User: Which surface of the bacterial cold shock-like protein CspA does this nanobody cover?

Target sequence: MTTAQTGTVKWFNDSKGYGFIAPDGGGEDLFAHFREIQGDGFRSLAENARVQFDVTPGPRGPQASNIRAVQ

Starting nanobody: QVQLQESGGGLVQAGGSLRLSCAASGTTVEINQMGWYRQAPGKERELVAGIVSDGDTEYADSVKGRFTISRDNAKNTVYLQMNSLKPEDTAVYYCAVLVPIRPGSYRSKQYWGQGTQVTVSS

Co-folded model of the target and the binder:
Amino acid sequence: MTTAQTGTVKWFNDSKGYGFIAPDGGGEDLFAHFREIQGDGFRSLAENARVQFDVTPGPRGPQASNIRAVQ
Amino acid sequence: QVQLQESGGGLVQAGGSLRLSCAASGTTVEINQMGWYRQAPGKERELVAGIVSDGDTEYADSVKGRFTISRDNAKNTVYLQMNSLKPEDTAVYYCAVLVPIRPGSYRSKQYWGQGTQVTVSS
Repeated sequence: MTTAQTGTVKWFNDSKGYGFIAPDGGGEDLFAHFREIQGDGFRSLAENARVQFDVTPGPRGPQASNIRAVQ
Repeated sequence: QVQLQESGGGLVQAGGSLRLSCAASGTTVEINQMGWYRQAPGKERELVAGIVSDGDTEYADSVKGRFTISRDNAKNTVYLQMNSLKPEDTAVYYCAVLVPIRPGSYRSKQYWGQGTQVTVSS
């Protein structure tokens, strides 16, 4: 069962299309790929933005998926 | 000064194909996130396809398997190959680029082309 989590964007490189999210509950930063960003706009995350996401398996361990702004 | 010029739009029957081009100047398509977006009448602009500097791509679910984004770095141009077109693909298609606000910055400014109309008749 996947539980939605929240966190803060540490950094995101728009040109390369990836960055990292610090989860609120602590632990390692989560990889964030531009494919996982939801919405109709640019696939970009602002530094320090508050986001909601699922934690899913990835090639480098757990990563953020289904990334969207916290309401 | 960054400029983007779309071309290749037009009227086509359902099931047909079109290839859109986006010629860039004032920036390099190889090193930046580029994308195709579309806006149908009465709807919000939506991402269709994107490509980042290392060549990774993304597509809207509605176009996966039918559309392909690619780039020609020598011509500084990005393409959208649109196959198996449907009436619901009718929209103005825009090319966009995210350009770092200064060398080495992760933050970018967004630039848009003027758009090219694609009309798919049934």

Advisor: It covers the strand and loop residues from W11 to Y18, the stretch from H33 to R35, and the loop from D40 to R43. This surface mixes aromatic rings with both kinds of charge. Numbering is sequential along each chain, not an antibody scheme. The structures and binding effects here, however plausible, are computed rather than measured.

User: Each candidate mutates the reference, the best nanobody so far. What happens to binding if we go with S53T+Y106T?

Advisor: It is predicted to weaken. In the reference, S53 in CDR2 hydrogen-bonds to the backbone of target S15, and Y106 in CDR3 lies against target W11, F12 and N13. Threonine probably cannot cover that aromatic patch, but the candidate has no reliable pose to confirm this.

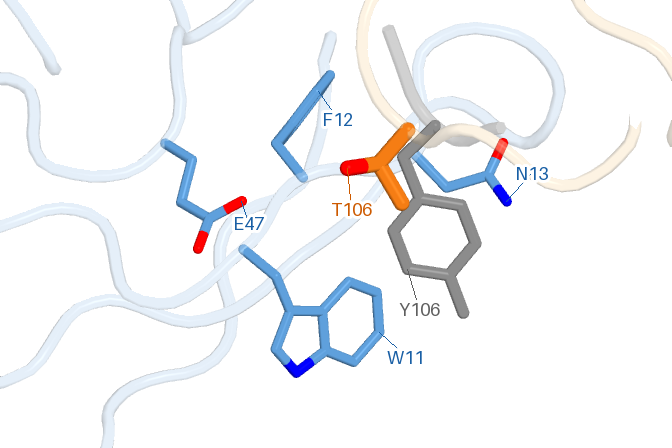
Y106T beside target W11, F12 and N13, with the old side chain gray, the new one orange and target residues blue. Only one of the repeated predictions is pictured each time, with dashes for its possible hydrogen bonds; the text counts only contacts that most of the models share.

User: With P100Y+Y106H, does the binder become less sticky toward the target?

Advisor: Yes, less sticky in the prediction. P100 in CDR3 only grazes target S15, so tyrosine adds bulk at the edge while removing proline's rigidity. Histidine offers target W11 and F12 a smaller, more polar ring. Either could matter, and the pose is too uncertain to say.

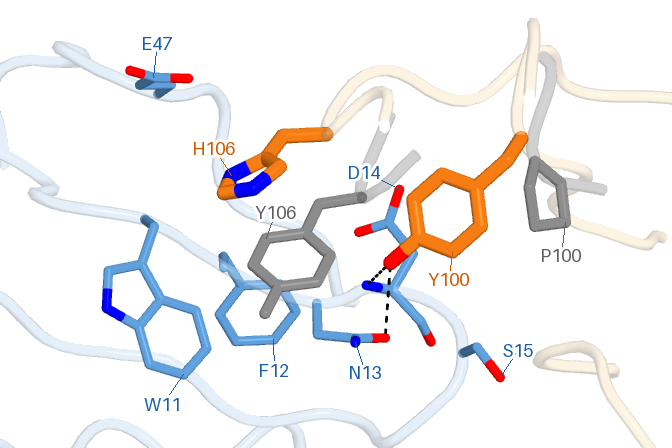
P100Y+Y106H with target W11 through S15.

User: Evaluate the effect of I31S+E58T on affinity.

Advisor: Predicted affinity increases, making this the new reference. Position 31 in CDR1 bonds to target S15 through its backbone, which serine preserves. T58 in CDR2 still rests on target F34 and R35 but loses glutamate's salt bridge to R43. These contacts don't explain the gain.

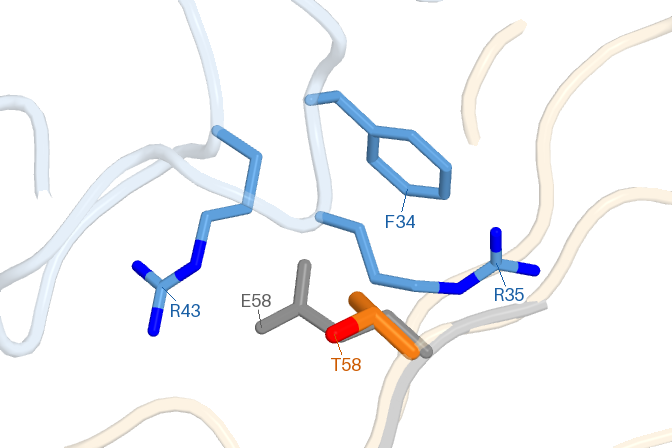
E58T near target F34, R35 and R43.

User: True or false: S31E+S53T strengthens binding.

Advisor: False; modelled binding gets weaker. E31 keeps the backbone bond to target S15. T53 keeps its own backbone bond there, but its side chain now presses on S15 instead of hydrogen-bonding, and binder N32 loses its bond to S15 too. The extra methyl group may crowd this spot, though E31 could contribute.

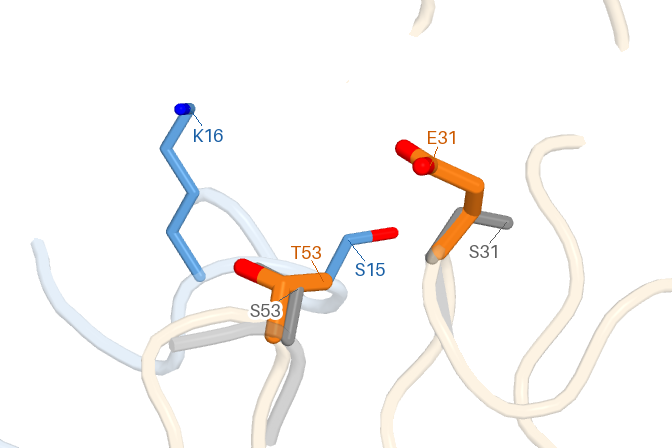
S31E+S53T near target S15 and K16.

User: What happens if we go with D56E+T58P?

Advisor: Predicted binding gets much weaker. D56 in CDR2 hydrogen-bonds to target H33, while T58 touches F34 and R35. A longer acid might overshoot the histidine, and proline might distort the binder's strand, but no dependable pose emerges to test either idea.

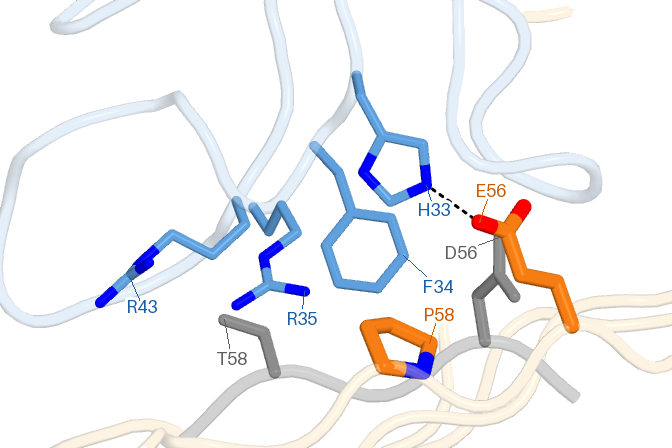
D56E+T58P near target H33, F34 and R35.

User: Does S31L+L98K make the binder less sticky?

Advisor: Yes, it is expected to be far less sticky. L31 retains the backbone bond to target S15. In CDR3, lysine gains a salt bridge to target D14 and a hydrogen bond to S44, but gives up leucine's contact with F42. Binder A96 loses F42 as well. The new polar bonds seem a poor exchange for covering that ring.

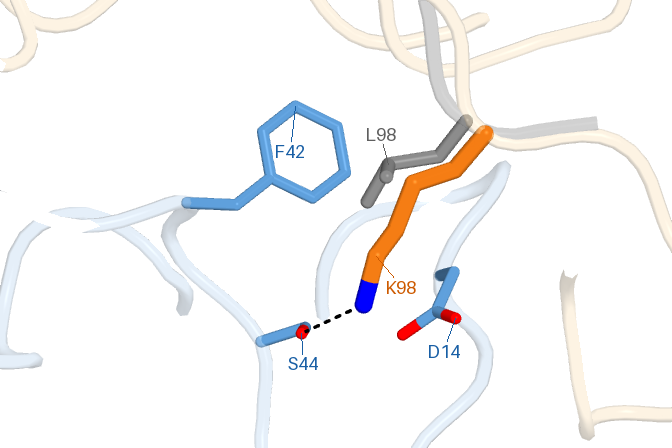
L98K near target D14, F42 and S44.

User: Evaluate Q33R+V52T+K109D.

Advisor: Computed affinity increases, and all three mutations enter the reference. R33 in CDR1 keeps glutamine's hydrogen bonds to the backbone of target D14 and R43, adds one to S44, and lies against S15, F34 and F42. T52 in CDR2 holds target K16 and F34 but leaves G17, while position 109 stays out of steady contact.

In the framework, Y37 gains a bond to the backbone of target F42, L47 settles on G41 and F42, and E44 and E46 no longer sit near the like-charged target D40. N32 loses its bond to target S15. Arginine's reach is a plausible cause of the gain, but it isn't isolated.

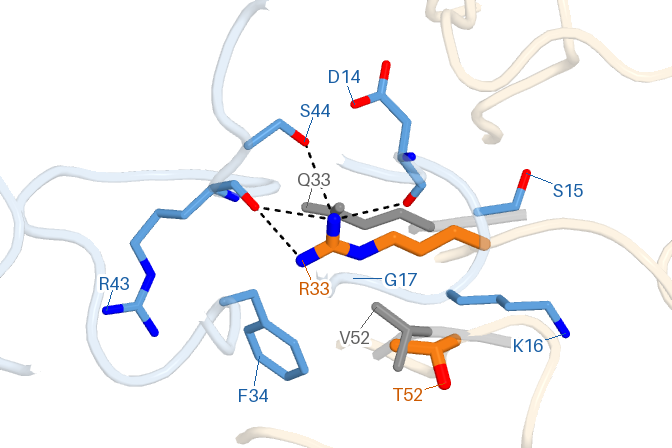
Q33R+V52T near target D14, S15, K16, F34, R43 and S44.

User: True or false: T52S+Y106H+R107H strengthens binding.

Advisor: False; it is predicted to weaken sharply. S52 and H106 keep their predecessors' contacts, including the backbone bond from 106 to target D14, and position 107 stays peripheral. However, binder R33 loses its bond to D14 and its contact with F42, and Y37 loses its bond to F42. Smaller side chains may let the interface shift.

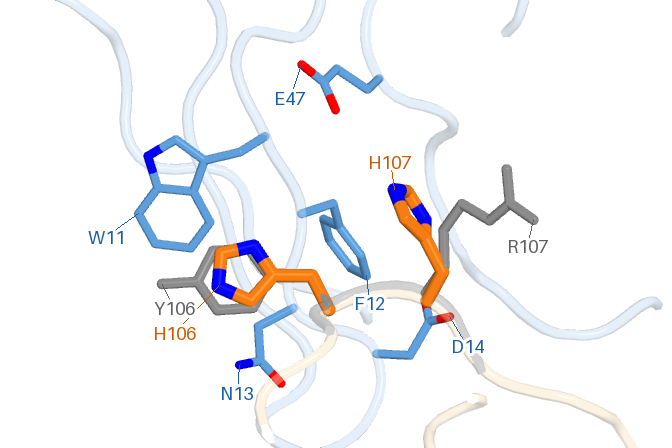
Y106H+R107H near target W11, F12, N13 and D14.

User: What happens with Y106H+R107G?

Advisor: Modelled binding drops steeply. Here H106 leaves target W11, F12, N13 and D14 and merely brushes E47. G107, like the arginine, hardly reaches D14. Binder L98 and S108 gain contacts with D14, but R33 loses its bond there. Glycine's flexibility may help the smaller ring slip off the patch.

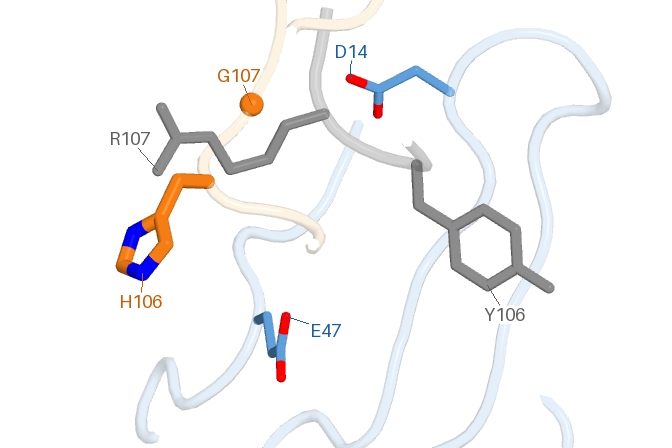
Y106H+R107G near target D14 and E47, with the old binder laid onto the new pose.

User: Is the R33K+S53P variant less sticky?

Advisor: Yes, far less, according to the prediction. K33 still touches target S15, F34 and F42 and gains a backbone bond to S15, but loses the bonds to D14 and S44. Proline has neither a hydroxyl nor a backbone NH, and P53 trades serine's bonds to S15 for contact with K16. Binder D54 also loses a salt bridge to target K16, so both CDR1 and CDR2 appear disturbed.

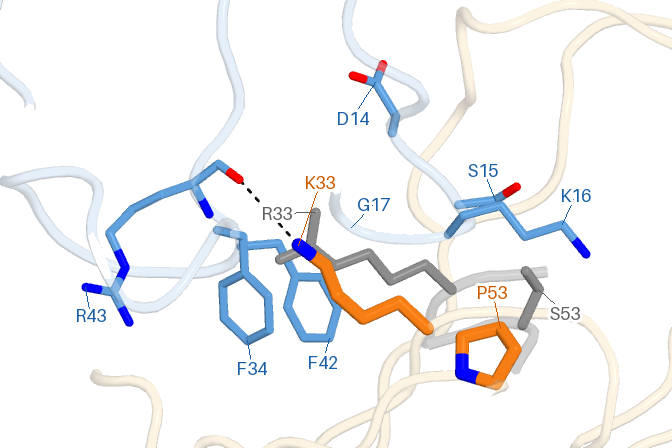
R33K+S53P near target D14, S15, K16, F34, F42 and R43.

User: Evaluate R33A+L98M.

Advisor: Predicted affinity decreases greatly. A33 still touches target S15 and F42 but loses F34 and all of arginine's hydrogen bonds. M98 keeps F42 and adds D14, yet binder Y37, L47 and A96 stop packing against F42. The cluster around that ring seems to loosen.

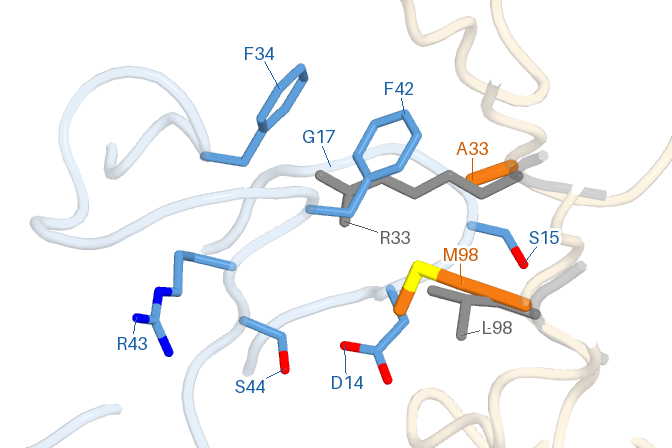
R33A+L98M near target D14, S15, F34, F42 and R43.

User: True or false: T57E+S108Y strengthens binding.

Advisor: False; computed binding is much weaker. E57 in CDR2 gains a backbone bond to target R35. Y108 in CDR3 still contacts target D14, but bonds to its backbone in place of serine's backbone-mediated bond. Binder R33 and Y106 both lose their bonds to D14's backbone, though R33 gains a salt bridge to its side chain. Tyrosine may be too bulky for this network.

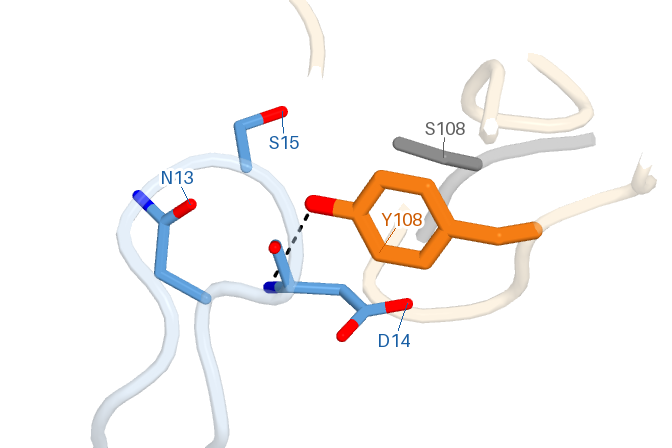
S108Y near target N13, D14 and S15.

User: What happens if we go with E30K+S31T?

Advisor: Nothing really; predicted binding is roughly unchanged, and the reference stays. Position 30 in CDR1 has no lasting target contact with either charge, and position 31 now only skims target S15 as serine or threonine. Both seem to lie at the margin.

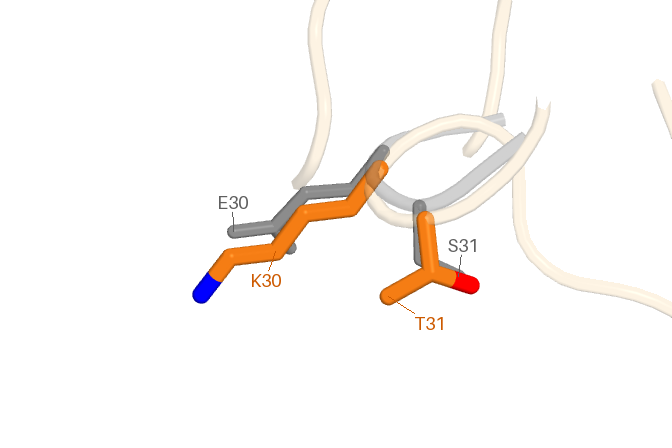
E30K+S31T, with no target residue close enough to be drawn.

User: Does D56L+S108K make the binder less sticky?

Advisor: Yes, much less sticky in the model. Leucine cannot make D56's hydrogen bond to target H33, and lysine puts a long chain where a small serine sits against target D14. Opposite charge alone is apparently not enough, but without a trustworthy pose the blame can't be assigned.

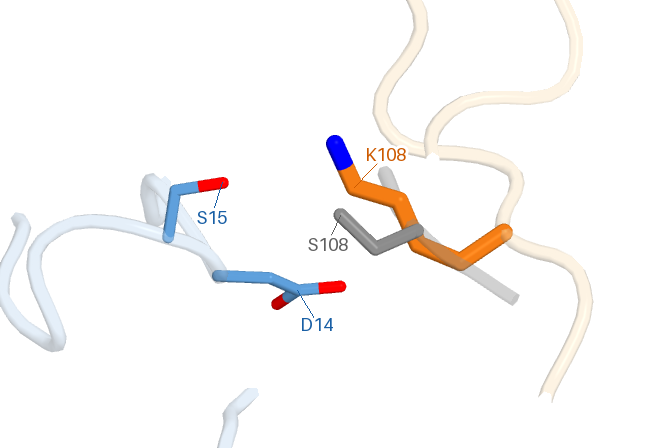
D56L+S108K laid onto the earlier design's pose, showing S108K near target D14 and S15.

User: Evaluate E30S+T52V.

Advisor: There is no discernible effect on predicted affinity, so the reference stays. Position 30 remains away from the target, and valine touches target K16 and F34 as the similarly shaped threonine does. Binder D56 loses its contacts with target H33 and F34 at no evident cost. Threonine's hydroxyl therefore looks dispensable.

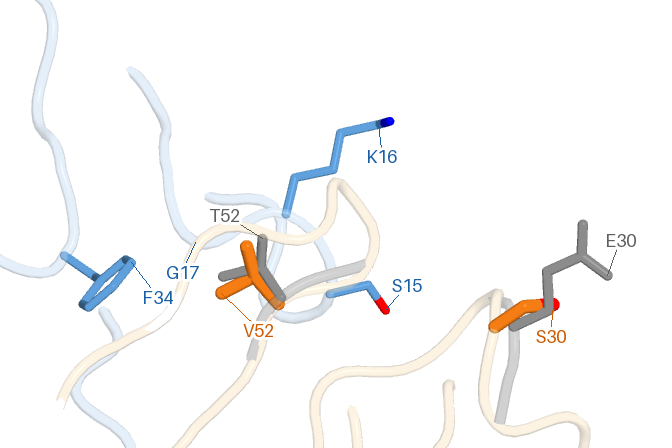
E30S+T52V with target S15, K16, G17 and F34.

User: True or false: D54N+Y106I strengthens binding.

Advisor: False; binding is expected to fall a long way. Asparagine removes the charge behind the salt bridge from D54 in CDR2 to target K16, and isoleucine removes the flat ring facing target W11 and F12. Both are plausible costs, but the candidate cannot be placed with confidence.

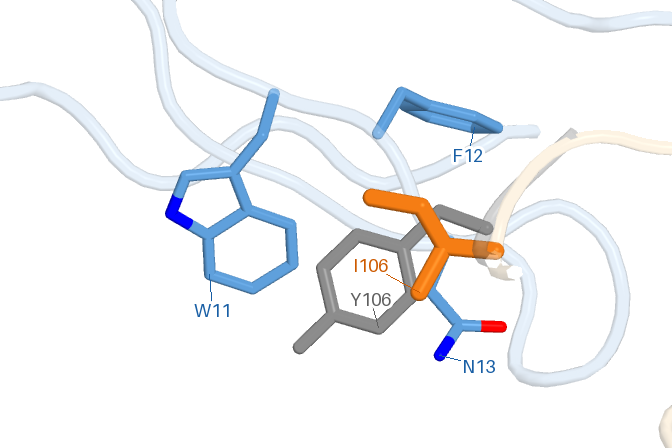
Y106I near target W11, F12 and N13.

User: What happens with T52I+D56Y+T58I?

Advisor: Predicted binding gets far weaker. All three original side chains touch target F34, and all three replacements are larger and more hydrophobic. They may overcrowd that ring, and the acid facing target H33 is gone too. With no settled pose, this remains inference.

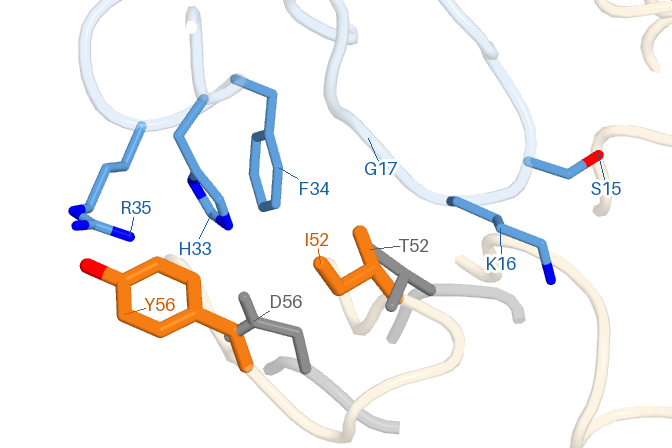
T52I+D56Y near target K16, H33, F34 and R35.

User: Is the D56F+R107N variant less sticky?

Advisor: Yes, it is computed to be far less sticky, and its pose is unreliable. R107 has little target contact to lose, which points tentatively to position 56. Phenylalanine cannot replace aspartate's bond to target H33 and may be too large beside F34.

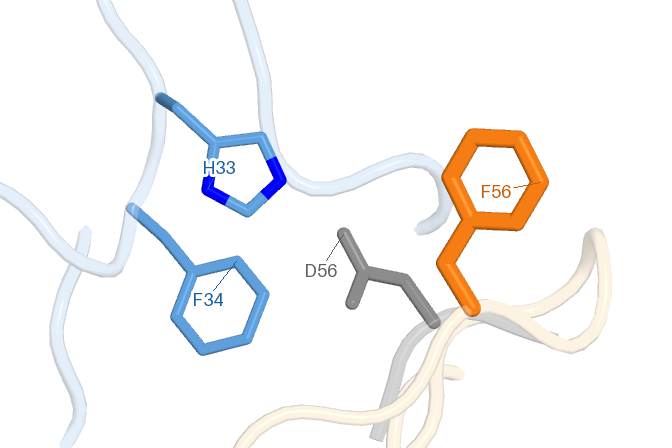
D56F near target H33 and F34.

User: Evaluate T28S+T58E.

Advisor: Predicted affinity increases, and this becomes the reference. Position 28 in CDR1 has no steady target contact before or after. E58 stays against target F34 and restores the salt bridge to R43, the likeliest source of the gain. Yet removing that glutamate alongside I31S also helps in the predictions, so its value may depend on the other residues.

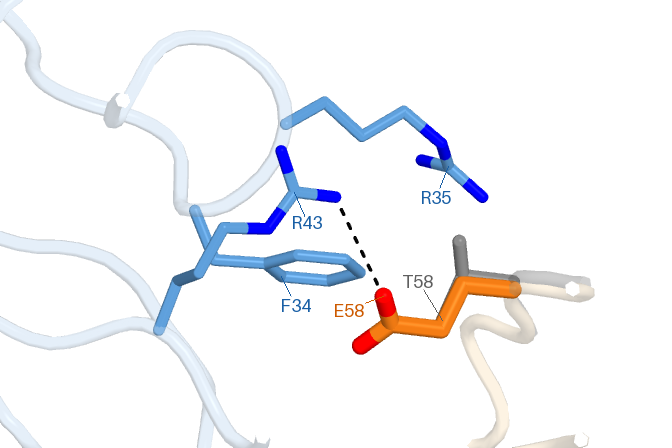
T58E near target F34, R35 and R43.

User: Which design comes out best, and what does this target want?

Advisor: The T28S+T58E candidate is best, with a confidently modelled interface and far better predicted binding than the start. Overall it carries T28S+I31S+Q33R+V52T+K109D, with E58 back in place.

Final nanobody: QVQLQESGGGLVQAGGSLRLSCAASGTSVESNRMGWYRQAPGKERELVAGITSDGDTEYADSVKGRFTISRDNAKNTVYLQMNSLKPEDTAVYYCAVLVPIRPGSYRSDQYWGQGTQVTVSS

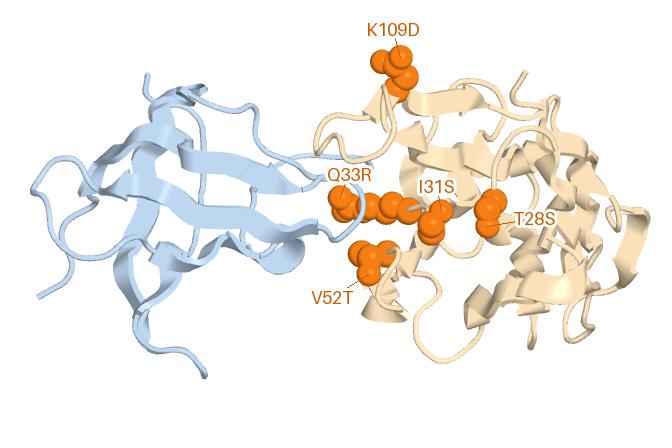
The whole final complex, with the target pale blue, the binder pale orange and side chains that differ from the start as orange spheres.

The predictions favor enclosing target F42 with binder Y37, L47, A96, L98 and Q110, together with R33, which also bonds to the backbone of target D14 and R43. They favor tyrosine at 106 against target W11 and F12, small serines at 53 and 108 bonding to target S15 and D14, and threonine or valine at 52. Acids suit the target's basic residues: binder D54 pairs with K16, D56 with R35 and H33, and E58 with R43. Positions 30 and 31 appear more forgiving.

Since the mutations come in groups, individual effects remain inferences. Still, the predictions argue against replacing Y106 or D56, shortening R33, putting a charge at 98, adding bulk at 53 or 108, or introducing proline at 53 or 58.